Tuning a minibinder against internal virion protein A

The target was internal virion protein A: MITFTDLREAGTEQTLAWLTALSENLRPSDRDEIAATHDLDPLLSLTTSVMLSDMAWIIHADGAPVAVFGCASSGCPGSGLVWMMGTPAMDVRPTALGIARATLPYLRRMHALYPCLWNHIDARNEKSMTWLRWSGFRLLEAHPEHGRERRLFFTFARYDPHV

The starting binder was a 78-residue miniprotein: MKLKIKYGGKISSIKNSDLFKELMKLYNVYVYVVDEDGNETPLEIREDDDIDELQAKYELISLDLDGGDIILRFKKKD

Backbone model:
Amino acid sequence: MITFTDLREAGTEQTLAWLTALSENLRPSDRDEIAATHDLDPLLSLTTSVMLSDMAWIIHADGAPVAVFGCASSGCPGSGLVWMMGTPAMDVRPTALGIARATLPYLRRMHALYPCLWNHIDARNEKSMTWLRWSGFRLLEAHPEHGRERRLFFTFARYDPHV
Amino acid sequence: MKLKIKYGGKISSIKNSDLFKELMKLYNVYVYVVDEDGNETPLEIREDDDIDELQAKYELISLDLDGGDIILRFKKKD
């Protein structure tokens, strides 16, 4: 059973407990992407992401936290940065497809703030690229020397389909 | 994919001040005010201080993560 908890409404202690748990069991692909762009502290990355987000949710599968995602301002009106990180449990069938379908209403809520949702993704992060594809994002331009490790990243975007 | 933290660009304000207070217990947080000439003046922030009050007067312009340190830079609002 896939459920979502709104971190704008959750208690701070519970939020930190969930983010700590996620940080201790991040998918290798998400951990590698964090390392490519800045410091190797996953808990700091997750907490700052939530702290800056206009909207953020924990995804639970069968009562366990398996992912966190949200959106924040990009600095440009009409566009927002979308982000998502999780544990290997979010990628196990049949959970992976169920999560992709269940997040669509939440992407719709984000589009109420940001007609364009975008970000960069590490080309090595195949699990997240699969989720992007299932969720209606498109890969755009390549950045061959992105981040402190100078790795191939792609820009990706989703435009509000109801505009 | 992770949230992009952008130097020198507009970024979101801190939206969850209670989570920020918890981060201050776990990490060193350094705050600077940047003037019109680009000079940085340290601003002492205490554990009890309300980041929402700071953000009422100042606009967050950068957030840097450095080896477990959090470096925040603000400018005065117009």

All the structures and binding outcomes described here were predicted by computer, and none was measured.

Trial 1 made the mutation F20->I in the binder's first helix, and it underperformed the starting design in silico by a wide margin. Both side chains lay against the target's M51, but the binder's S12 lost its hold on target L52. A flat aromatic ring may suit that methionine better than a smaller, branched side chain.

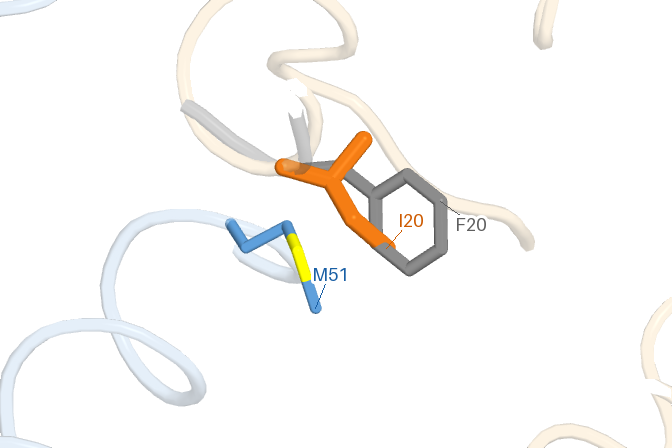
F20->I beside target M51, with the old side chain in gray, the new one in orange and the target in blue. The close-ups each come from a single predicted structure, whose polar contacts are dashed; only those that persist from model to model count as bonds in the text.

Trial 2 returned to the starting design with L65->Q in the third strand. It outperformed that design in silico and became the parent, the design on which further mutations were made. Leucine had simply rested against target L44. Glutamine kept that contact, reached target L40, and hydrogen-bonded to both the backbone and side chain of target D41. Its amide probably helped by giving that aspartate a polar partner.

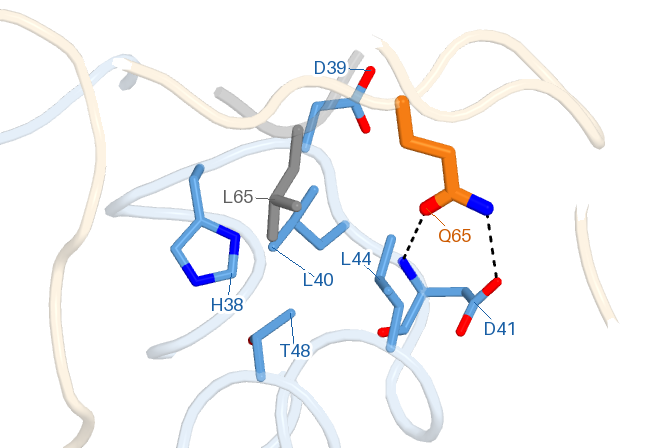
L65->Q with target L40, D41 and L44.

Trial 3 combined Q55->R in the second helix with Q65->V, and underperformed the parent badly in silico. Binder position 55 had no lasting contact with the target either way. Valine at 65 kept target L40 but gave up L44 and the hydrogen bonds to D41, making it the likelier cause.

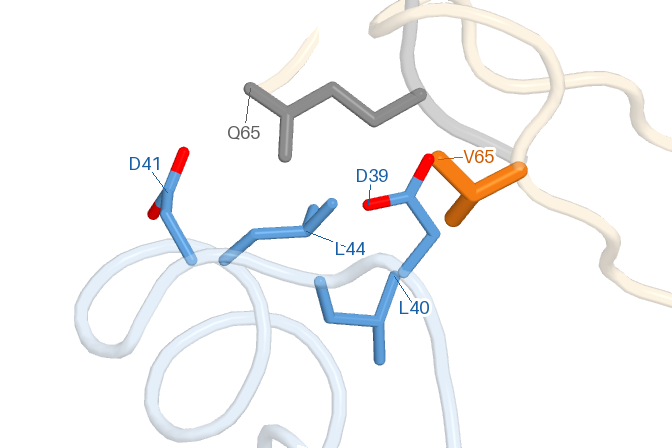
Q65->V with target L40, D41 and L44.

In trial 4, the loop mutations K10->P and S12->F outperformed the parent in silico, and both were kept. K10 had only grazed target G75, whereas proline met target S74 and L81. Phenylalanine gave up serine's hydrogen bond to the backbone of target L52, but spread across L52, A72 and L81. Covering this nonpolar patch plausibly explains the gain, though neither mutation was tested alone.

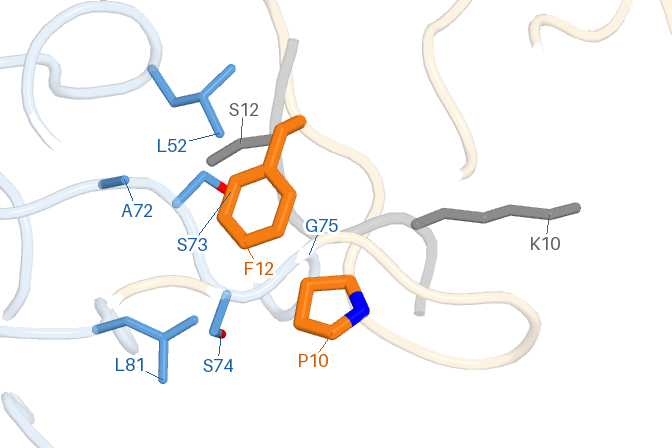
K10->P and S12->F near target L52, A72, S74 and L81.

Trial 5 brought together K4->Q, L19->A, E22->Q and L63->Y. In silico, the combination greatly underperformed the parent. In the first helix, the short alanine lost target T15 and T47, while Q22 gained hydrogen bonds to target L16 and T47. Q4 left target T37 and H38 for H120, and Y63 exchanged a backbone hydrogen bond to target H38 for a bond to T48. The new polar contacts apparently did not offset the losses, but no single mutation can be blamed.

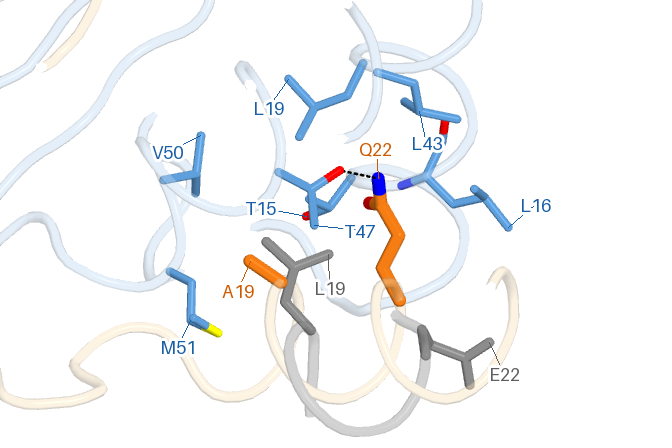
L19->A and E22->Q facing target T15, L16, T47, V50 and M51.

Trial 6 introduced I5->M and F20->M, which underperformed the parent in silico. Each methionine kept its predecessor's partner, target L52 for position 5 and target M51 for position 20, so those contacts explain little. Elsewhere, binder K4 let go of target T37 and H38, and binder F12 lost target A72.

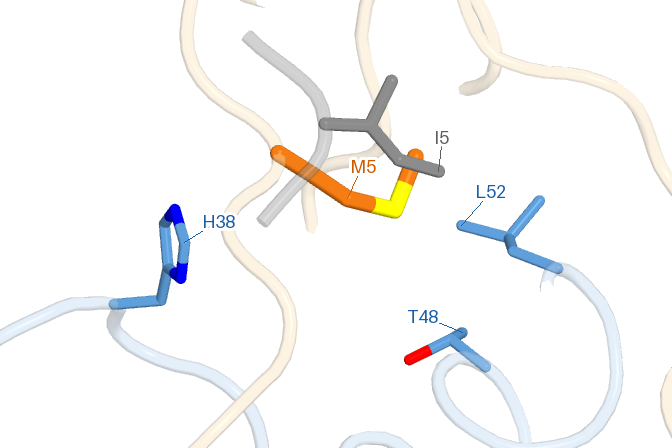
I5->M near target H38, T48 and L52.

With D18->M and L19->F in the first helix, trial 7 underperformed the parent heavily in silico. Position 18 stayed against target T12, while the ring at 19 gained T12 and lost target T47. The binder's K4 and P10 also shed contacts, so the bulkier helix face may have shifted how the binder sat.

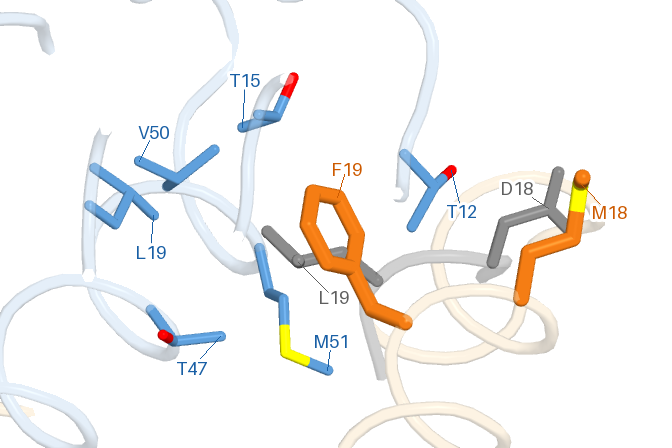
D18->M and L19->F with target T12, T15, T47, V50 and M51.

Trial 8 changed the loop before that helix with S13->F and N16->M, and it too underperformed in silico by a large margin. Position 13 remained at the fringe of the interface. N16 had shared a backbone-to-backbone hydrogen bond with target M51, but methionine only brushed target L7 and V50. A side-chain swap can break a backbone bond by reshaping a loop, as may have happened here.

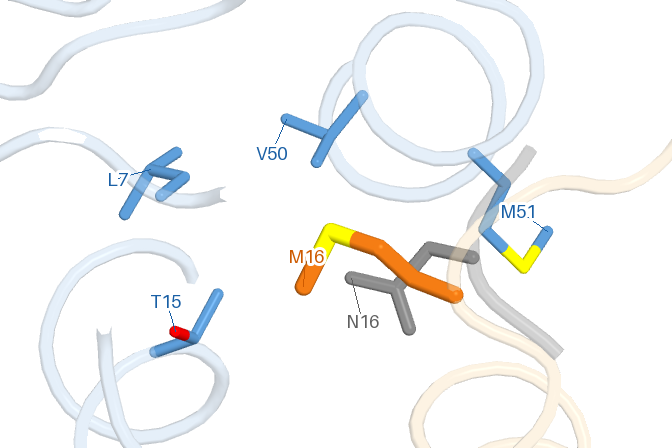
N16->M near target L7, V50 and M51.

Trial 9 paired K2->F, near the binder's N-terminus, with L19->F. The result substantially underperformed the parent in silico. F2 retained lysine's contacts and added target H38, while F19 gained target T12 and L16 but lost V50. Binder K4 and P10 again lost contacts. The echo of trial 7 casts suspicion on F19, although it was never isolated.

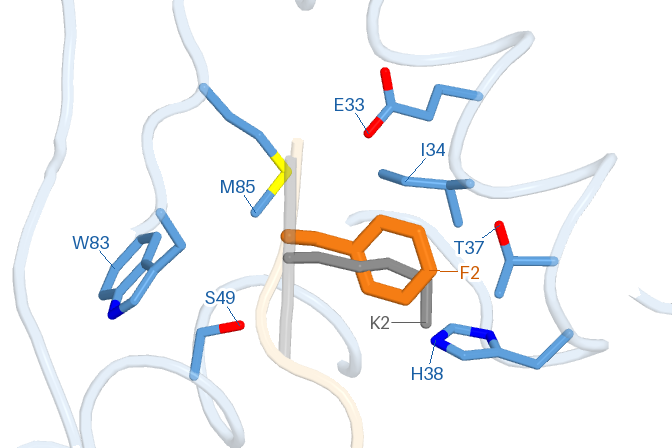
K2->F among target I34, T37, H38 and M85.

Trial 10 made K2->V, I5->F, L26->M and L63->V. This set outperformed the parent in silico and was carried forward whole. Where isoleucine had touched only target L52, F5 also reached H38, L40 and T48. V2 kept lysine's partners and added target H38 and E33, the latter with a hydrogen bond from its backbone. M26 moved from target L16 to L43, and V63 retained only target L40. The ring at 5 may have filled room vacated at 63, since it met target residues that L63 had touched, but the credit cannot be divided.

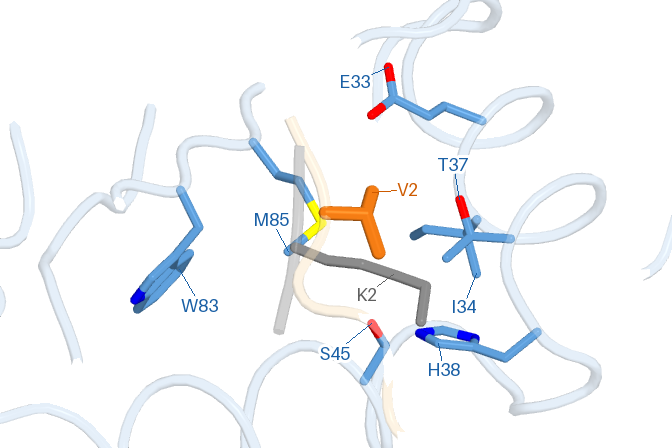
K2->V among target E33, I34, T37, H38 and M85.

In trial 11, F5->Y and S13->E underperformed the new parent in silico. Tyrosine preserved the ring's contacts and added hydrogen bonds to target S49, while position 13 stayed peripheral. The contacts do not explain the decline. One possibility is that stripping water from the hydroxyl cost more than its new bonds returned.

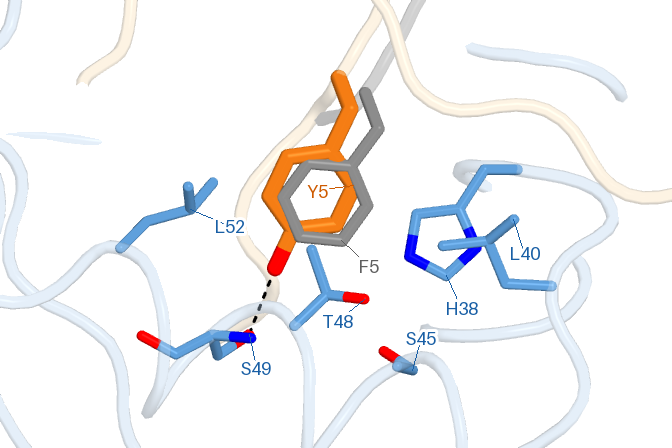
F5->Y with target H38, L40, T48, S49 and L52.

Trial 12 tested M1->N with D64->I, a pair that underperformed the parent in silico. Position 64 hardly met the target in either form. M1 had nestled among target W83, M84, I121, W131, L132 and F156. Asparagine made new hydrogen bonds but lost W131 and L132, suggesting that it was too short and polar for this hydrophobic pocket.

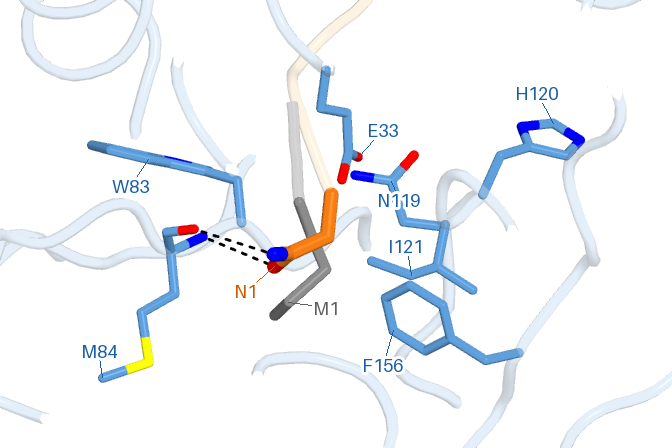
M1->N with target W83, M84, H120, I121 and F156.

Trial 13 combined F5->L, F12->A, K15->Y and L23->Q, and underperformed the parent severely in silico. L5 no longer reached target L40 or L52, and A12 came away from its nonpolar patch. Y15 lost lysine's contacts, including a salt bridge to target D54 and a backbone hydrogen bond with M51. Q23 hydrogen-bonded to target T47 but left L44. Any of these losses could have contributed.

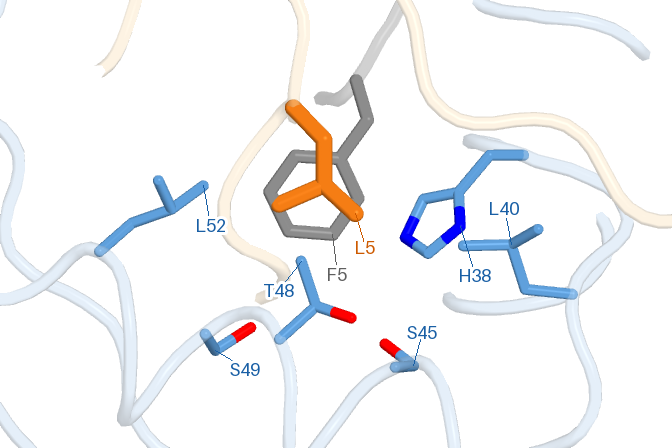
F5->L with target H38, L40, T48 and L52.

Trial 14 made M1->R alone, and the design underperformed the parent in silico. Arginine formed hydrogen bonds with target E33, H120 and S128, but lost I121 and W131 and brought its positive charge close to target R27. The binder's neighboring V2 and L3 lost contacts too. As with asparagine, extra hydrogen bonds seemed a poor trade for methionine's hydrophobic fit.

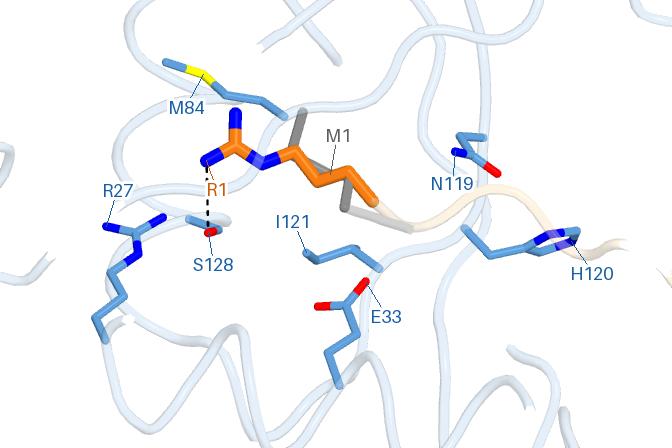
M1->R near target R27, E33, M84, H120 and S128.

Trial 15, V2->I, also underperformed the parent in silico. Isoleucine picked up target W83 but lost I34 and E33, including the backbone hydrogen bond to E33. Even one extra carbon may have been enough to nudge the binder's backbone out of position.

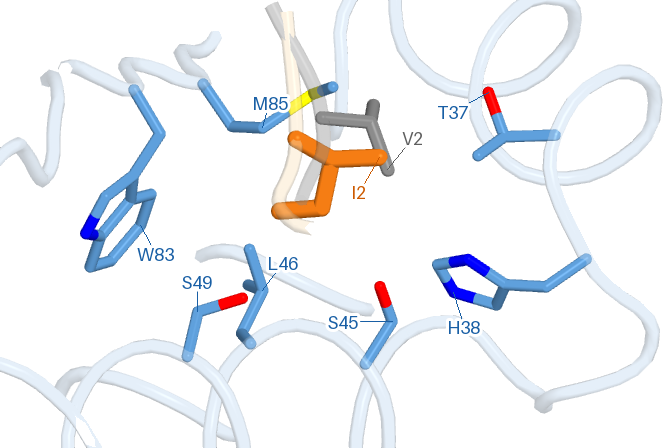
V2->I among target T37, H38, W83 and M85.

Trial 16 joined I11->L to L19->H, and in silico it underperformed the parent by a long way. Position 11 only skimmed the target's S73 to G75 loop before and after. Histidine kept target V50 and M51 and gained T12, but lost L16 and T47. Its polar ring was probably a poorer match than leucine for this largely nonpolar surface.

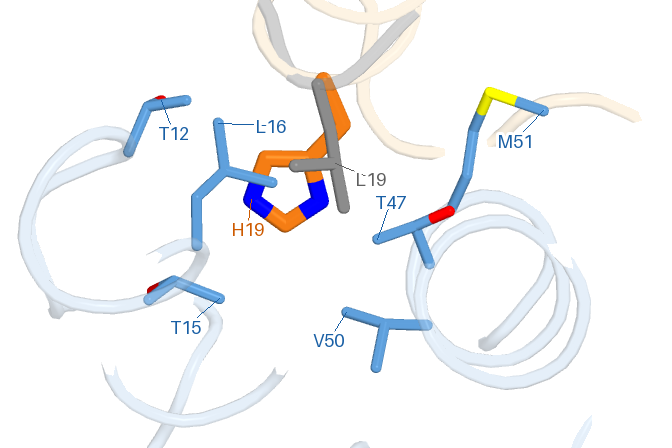
L19->H facing target T12, L16, T47, V50 and M51.

The best design overall came from trial 10 and carried K2->V, I5->F, K10->P, S12->F, L26->M, L63->V and L65->Q. It far outperformed the starting design in silico, and its interface was predicted with confidence.

Its sequence was: MVLKFKYGGPIFSIKNSDLFKELMKMYNVYVYVVDEDGNETPLEIREDDDIDELQAKYELISVDQDGGDIILRFKKKD

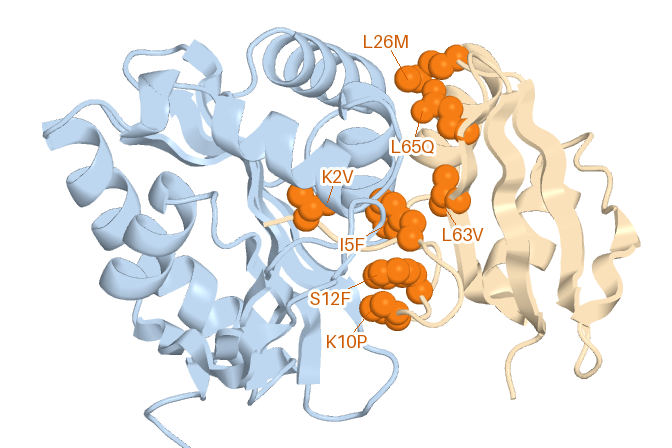
The final complex, with the target in pale blue, the binder in pale orange and the side chains changed from the start as orange spheres.

For this target, the predictions favor a binder with a hydrophobic N-terminal loop secured by backbone hydrogen bonds. They favor methionine at position 1, in the pocket around target W83, W131 and F156, and valine over isoleucine at 2. The better designs also used phenylalanines at 5 and 12 against target L52, and proline at 10 against target L81, though these arrived in combinations.

Along the binder's first helix, the predictions favor phenylalanine at 20 against target M51 and appear to prefer leucine at 19, since every design that replaced it fared far worse. Polar side chains seem best placed opposite the target's aspartates: glutamine at 65 for D41 and, less certainly, lysine at 15 for D54. The results argue against polar or charged residues at binder position 1, shrinking the interface phenylalanines, and disturbing the backbone bonds from positions 15 and 16 to target M51. They also caution against adding hydrogen bonds at the expense of hydrophobic fit.